Scientist: Our target is a DUF2190 family protein from Planctomycetota, possibly just one domain of it. Its sequence is: MTRIGDESLARFDHGRKSAIGTTAVQLTTSSMHAPRGVQIKAAVGNSGTVYVGNSDVTAGAADATDGFPLAAGDALFVPIDDPSKIFLVGSAAGQVVHFVVV

The starting design, a 93-residue minibinder, is: SNREYARFKGKSAEELAEMVLKASDKEAAKILDQIEQYLVDNDKELFKKFVKLAAKELKKRGLKKKLKLLKKFVSNAAAAIGDEEVKKAVKNA

Modelled complex:
């Protein structure tokens, strides 16, 4: 146990973001501390691509604001201190990601 | 799982809509996204009831900013579910 505080003894959390579509949304709406970062995985059953970026993220392959593409089953580690800073947009309705915070 | 979802467990569509109505505009955006995520994953029928009720109440009370937020945060889920009544409620709000 490297730290003493409120609920900070657990440095790991997990979650799911569903119904990702063509309007960009945050991975999490609440701020939380990610000591090492966030691992994101696009669900294996996705019909489209999830693009990862900041608040201006767009879907596609030909725009300067296009996000990092995650095809179904792809994963990405984002060494960012808060999952609420990660934005997602899909190429189609109904996409899902899973994430862990470390 | 997201610990914040616990506050939505067991609530009716009316109770969920009340949470949105009572919240500040800033907090309402957060609550709407969380309610949408919880319901899409756990109870799609309650999601449909919530969207219709919340849209009706927000429109009735002239709460235009919260109505815009409702449309923003639930539009992705409405498209994913494909329910025409929910799409209509979001579109007409």

Where does it sit?

Colleague: On a stretch of strand and loop running roughly from target D13 to S30. In the binder's second helix, D33 and D41 form salt bridges with target K17 and R16, and Q37 hydrogen-bonds to the backbone of target S18. Binder N76, in the fourth helix, bonds to the backbone of target T23, while R3, near the N-terminus, pairs with target D13. All structures and binding outcomes here are computed, not measured.

Scientist: With that as the working design, would swapping to E36W/A80Y improve our hit?

Colleague: No, it is a large predicted setback. Binder E36 grazes target S18 and A19, and binder A80 grazes target A19, A93 and G94. The candidate cannot be placed reliably. Two large rings may crowd this edge, though either could be responsible.

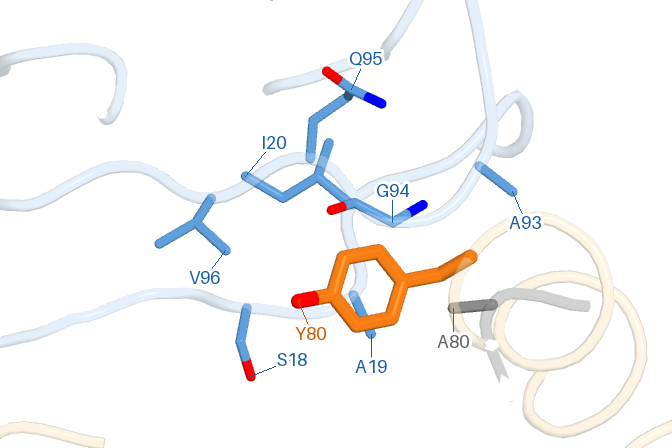
A80Y overlaid on the earlier pose near target A19, A93 and G94, with the old side chain gray, the new one orange and target residues blue. Dashes in these pictures mark polar contacts in a single prediction; the text follows the consensus of the predictions, so the two can differ.

Scientist: Does K30Y/A77V bind less well than the working design?

Colleague: Yes, far less well in the prediction. Binder K30, in the second helix, skims target T29 and S30, and binder A77, in the fourth, skims target A19. No dependable pose emerges, and such faint contacts don't explain why.

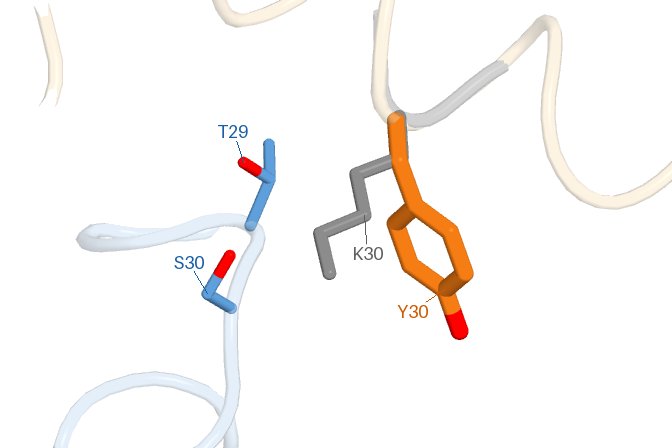
K30Y overlaid on the earlier pose, beside target T29 and S30.

Scientist: Imagine a version differing only by V40L/N76M. How would its affinity compare?

Colleague: Its predicted affinity is much lower, with no trustworthy pose. Binder V40 only brushes target S18 and A19, but N76 rests on target G21 and bonds to the T23 backbone. Methionine lacks the amide for that bond, a plausible cost, although the leucine may contribute.

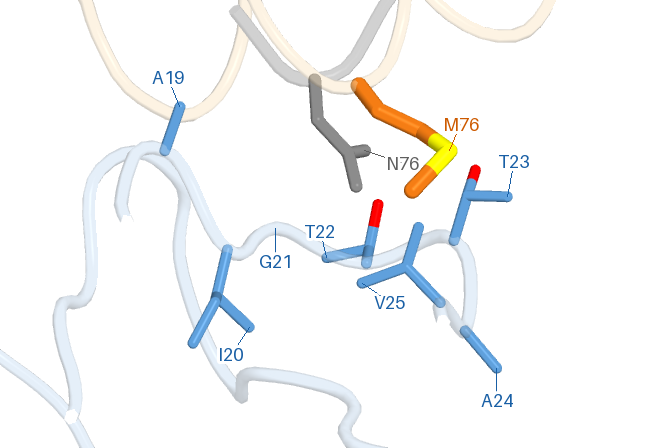
N76M overlaid on the earlier pose, along target A19 to V25.

Scientist: Should N76V/A80V be considered a downgrade?

Colleague: Yes, a severe predicted downgrade, and the placement is uncertain. Valine also removes the binder's amide at 76, and at 80 it adds bulk near target A93 and G94. Both branched side chains suit a helix poorly, so several causes are possible.

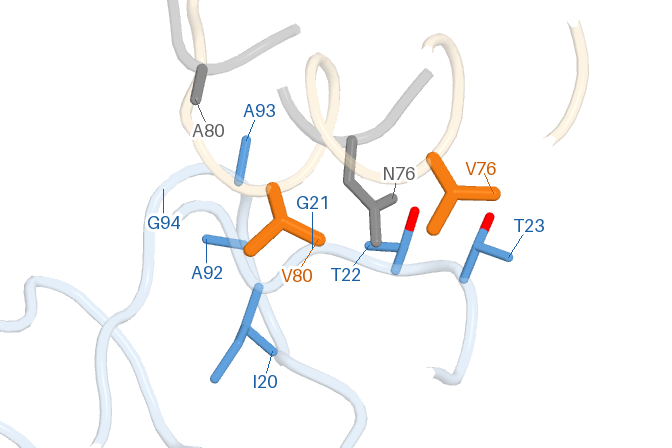
N76V and A80V overlaid on the earlier pose, near target G21, T23, A93 and G94.

Scientist: Is Q37M/D41F likely to hurt the interaction?

Colleague: Yes, it is expected to hurt badly, leaving no credible pose. Binder Q37 and D41 both hydrogen-bond to target S18, and D41 pairs with target R16. Hydrophobic replacements cannot supply those bonds, which probably matters on so polar a strand.

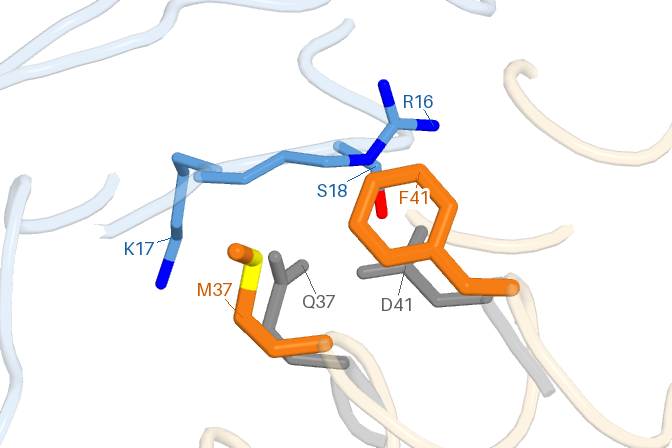
Q37M and D41F overlaid on the earlier pose, beside target R16, K17 and S18.

Scientist: Would D33M alone give us a better hit?

Colleague: No, it is a predicted setback, and the pose becomes uncertain. Binder D33 lies against target T29 and pairs with target K17. Methionine can offer contact but no charge, suggesting that the salt bridge matters.

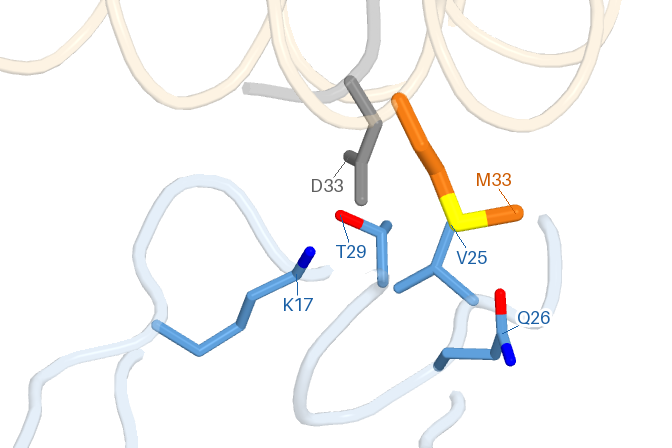
D33M beside target K17, V25, Q26 and T29.

Scientist: Does N2V/V40Y bind less well?

Colleague: No, it is predicted to bind far better and becomes the working design. Binder N2 hardly reaches target H14, whereas V2 nestles against target T28, M32 and F99 and makes a backbone-mediated hydrogen bond with target D13. Binder Y40 covers target S18 and A19, which valine only brushed. Binder Q37 and N76 also settle against target S18 and T23. Both changes plausibly bury more surface, so I can't divide the credit.

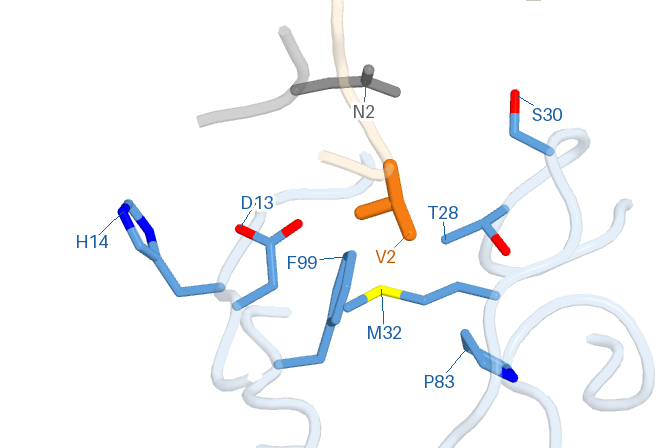
N2V near target D13, H14, T28, M32 and F99, with the old binder overlaid on the new pose.

Scientist: Picture that design with R3K/A29Y. How does affinity compare?

Colleague: Predicted affinity is higher, so both changes carry forward. Binder R3 by now only skims target G15, and K3 holds no lasting contact here. In the second helix, A29 makes no steady contact, but Y29 leans on target T29 and hydrogen-bonds to target Q26. Binder F73 also meets target T29, while V2 leaves target T28. The tyrosine's reach is a tempting explanation, but it isn't tested alone.

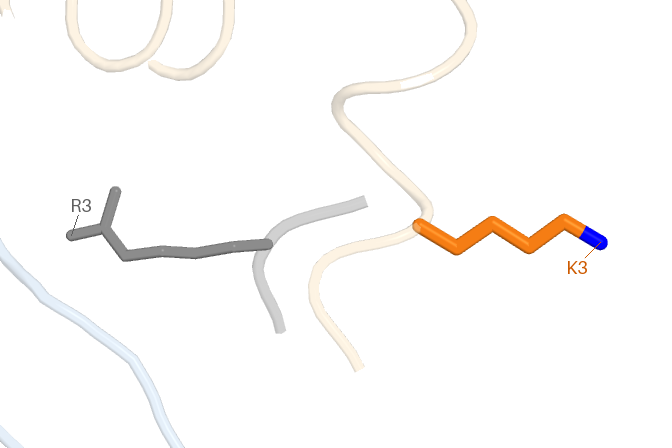
R3K with the old binder overlaid on the new pose and no target residue close enough to show.

Scientist: Is F73Y a downgrade?

Colleague: No, it is a predicted upgrade and joins the working design. The ring, on the binder's fourth helix, shifts from target T29 to V25. Binder K72 and S75 now engage target T23, and K30 meets target T29, though Y29 loses its bond to target Q26. The added hydroxyl shows no bond of its own, so it may help by reseating the helix against the loop.

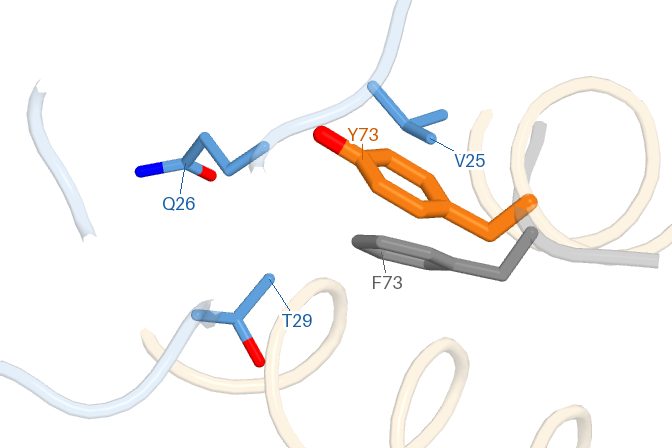
F73Y beside target V25, Q26 and T29.

Scientist: Would Y29P/D41Q hurt the interaction?

Colleague: Yes, the prediction is that it does. Binder P29 gives up the contact with target T29 and may strain its helix. Binder Q41 still bonds to target S18 but loses the salt bridge with target R16. Binder V2 also loosens from target D13 and H14. Either change could be costly.

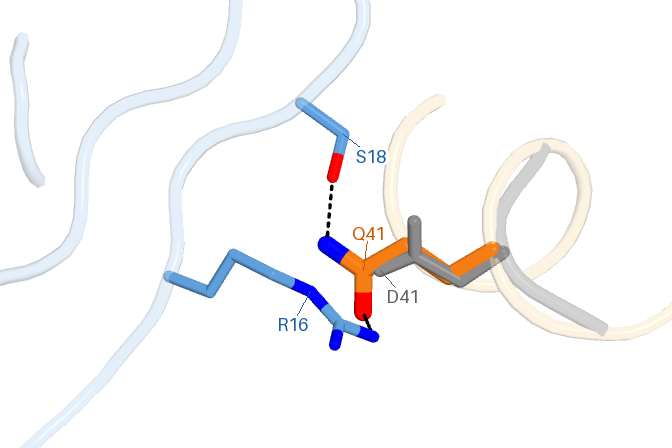
D41Q beside target R16 and S18.

Scientist: Would switching to D41Q/Y73F improve the hit?

Colleague: No, that is a major predicted setback. Binder Q41 again keeps target S18 and loses R16, while the ring at 73 returns from target V25 to T29. Binder V2 loses its hold on target H14. Reversing a favorable change probably explains part of this, so the missing charge can't take all the blame.

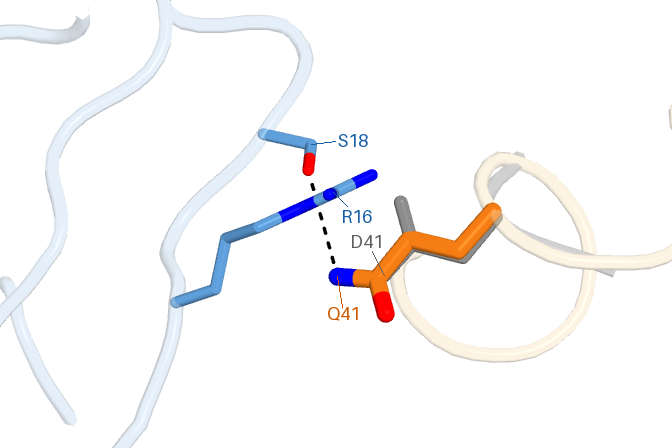
D41Q with target R16 and S18 alongside.

Scientist: Does E36P/Q37N bind less well?

Colleague: Yes, much less well by prediction. Binder Q37 lies along target K17 and S18 and bonds to the S18 backbone, but the shorter N37 scarcely reaches either. Position 36 loses only a faint touch on target A19, yet proline there may distort the binder's helix.

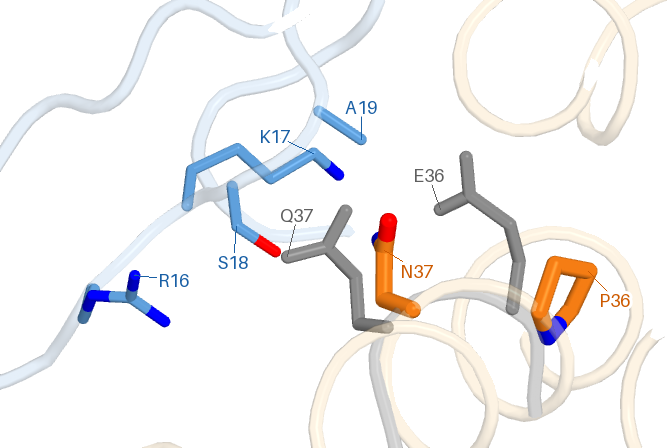
Q37N and E36P beside target R16 to A19.

Scientist: Suppose the only difference is D33N/A80P. What happens to affinity?

Colleague: Computed affinity is far lower, and no reliable pose remains. Asparagine keeps the shape of binder D33 but lacks the charge that pairs with target K17, echoing the methionine result. Proline at 80 could separately disrupt the fourth helix.

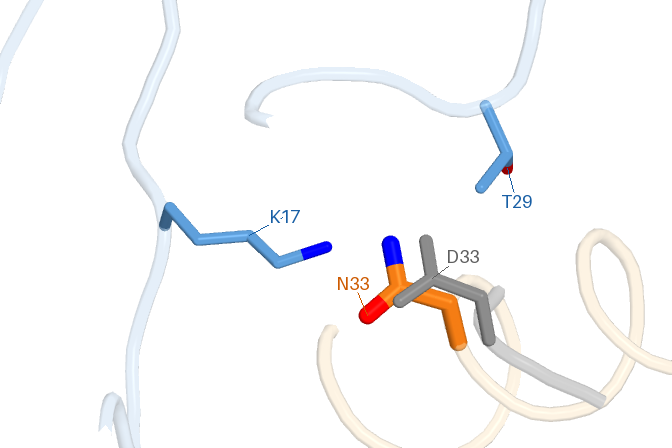
D33N overlaid on the earlier pose, beside target K17 and T29.

Scientist: Would you count A77E as a downgrade?

Colleague: Yes, a steep predicted one, without a dependable pose. Binder A77 just grazes target A19. Glutamate may be too big there, or bury a charge with no partner. The earlier candidate carrying valine there also fared poorly, consistent with limited room.

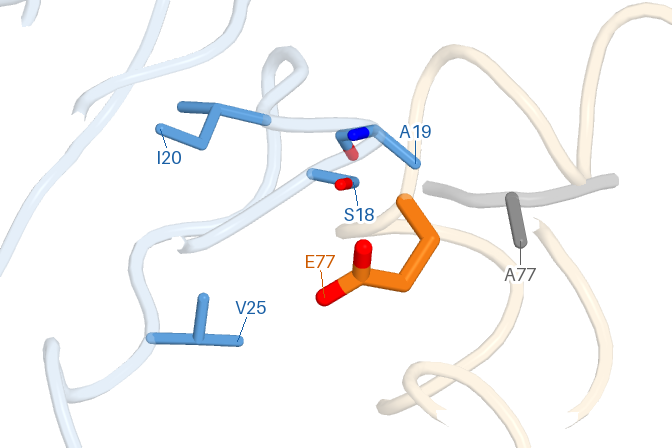
A77E overlaid on the earlier pose, near target S18, A19, I20 and V25.

Scientist: Is Y29E/K72T likely to harm binding?

Colleague: Yes, the expected harm is large. Binder E29 loses the tyrosine's contact with target T29, and the short T72 hardly reaches target T23, where the lysine rested. Binder Y73 also leaves target V25, so the hold on this whole loop seems to weaken.

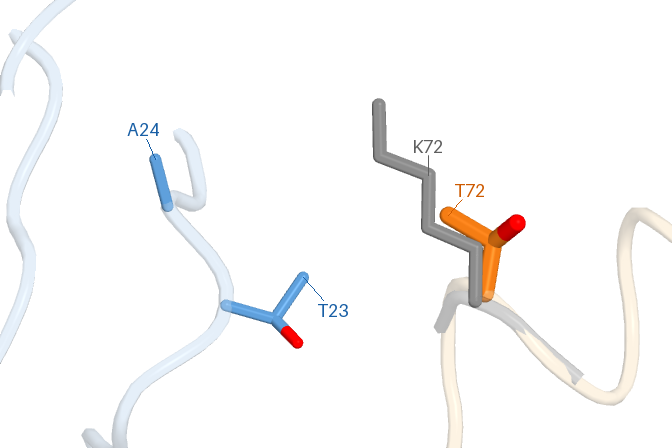
K72T beside target T23 and A24.

Scientist: Would trading up or down come of A80N: does it improve the hit?

Colleague: No, it is a large predicted setback, even though binder N80 presses against target A93 and G94, which alanine merely skims. The contacts alone don't explain that. Perhaps this spot leaves little room, which would fit the candidates carrying tyrosine, valine or proline there.

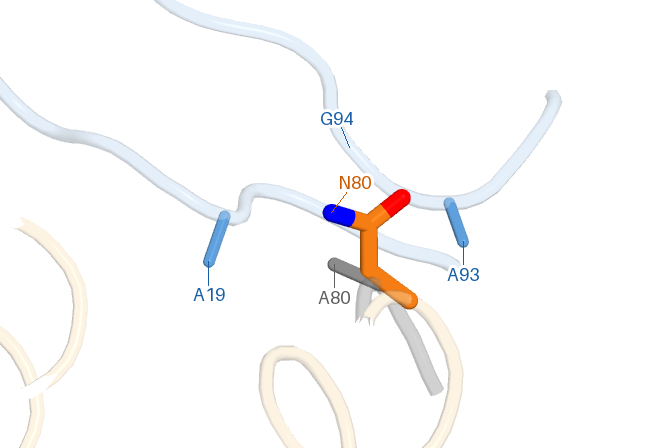
A80N beside target A19, A93 and G94.

Scientist: Does Y29A/Q37W bind less well?

Colleague: Yes, its modelled binding is much weaker. Binder W37 touches target R16, K17 and T28 and bonds to the R16 backbone, but abandons S18. Binder A29 and K30 both lose target T29, and V2 loses its packing with target H14. The big ring may displace its neighbors, although the missing tyrosine could matter too.

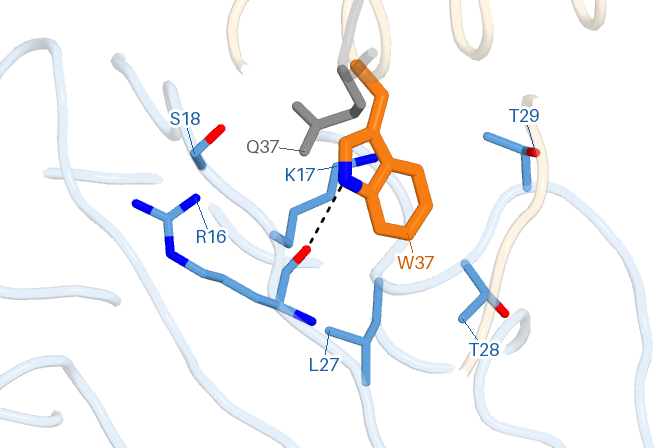
Q37W among target R16, K17, S18, T28 and T29.

Scientist: Imagine only E36D. How would affinity compare?

Colleague: Predicted affinity is roughly unchanged, and the working design stays. Binder D36 drops a marginal touch on target A19, and K72 slips off target T23. Neither contact appears essential.

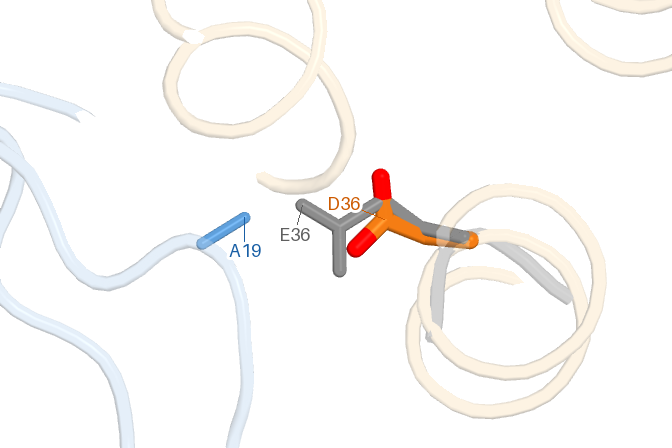
E36D near target A19.

Scientist: Should Y29I/D41E be considered a downgrade?

Colleague: No, it is predicted to be a lateral move, and isn't adopted. Binder E41 preserves both the salt bridge with target R16 and the bond to S18, suggesting that charge matters more than length. Binder I29 only brushes target T29, so the tyrosine may be replaceable, unless the changes offset each other.

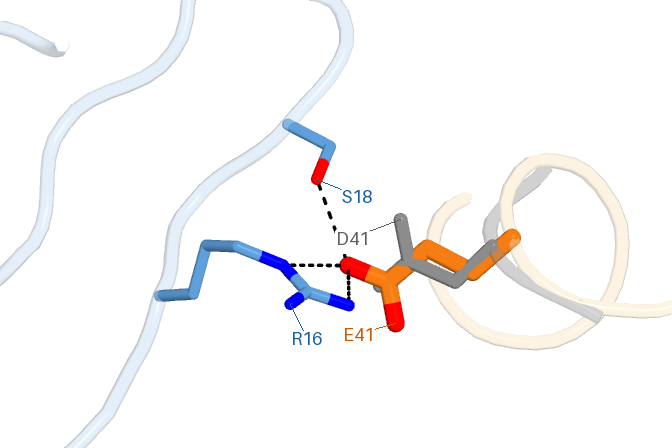
D41E beside target R16 and S18.

Scientist: Which design comes out best overall?

Colleague: The one carrying N2V/R3K/A29Y/V40Y/F73Y, with a confidently modelled interface and far better predicted binding than the start. In its final model, binder K3 does reach target R16.

Its sequence is: SVKEYARFKGKSAEELAEMVLKASDKEAYKILDQIEQYLYDNDKELFKKFVKLAAKELKKRGLKKKLKLLKKYVSNAAAAIGDEEVKKAVKNA

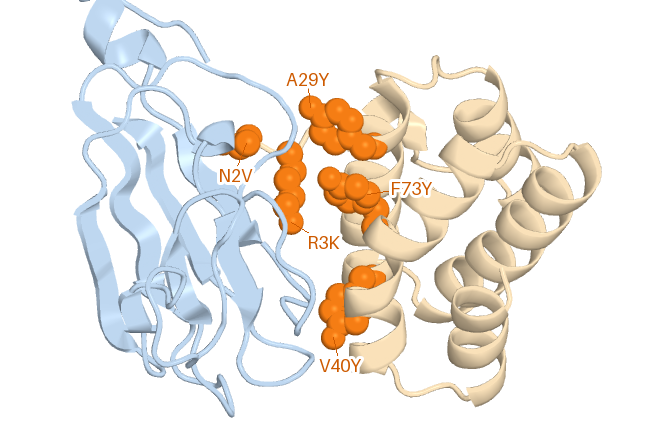
The final complex, with the target pale blue, the binder pale orange and side chains that differ from the start as orange spheres.

Scientist: So what does this target want from a binder?

Colleague: The predictions favor acidic side chains at binder 33 and 41, facing target K17 and R16, and amides that reach the target backbone: glutamine at 37 for S18, asparagine at 76 for T23. Around these, they favor valine at binder 2 against target M32 and F99, tyrosine at 40 over target S18 and A19, and tyrosine at 73 against target V25. Binder 29 accepts tyrosine or isoleucine, and 36 either acid.

They disfavor neutralizing the acids at 33 and 41, replacing the amides with hydrophobic groups, putting proline in the helices, and enlarging the alanines at 77 and 80. Much of this rests on paired changes, and the clearest single-change evidence supports keeping binder D33, Y73, A77 and A80.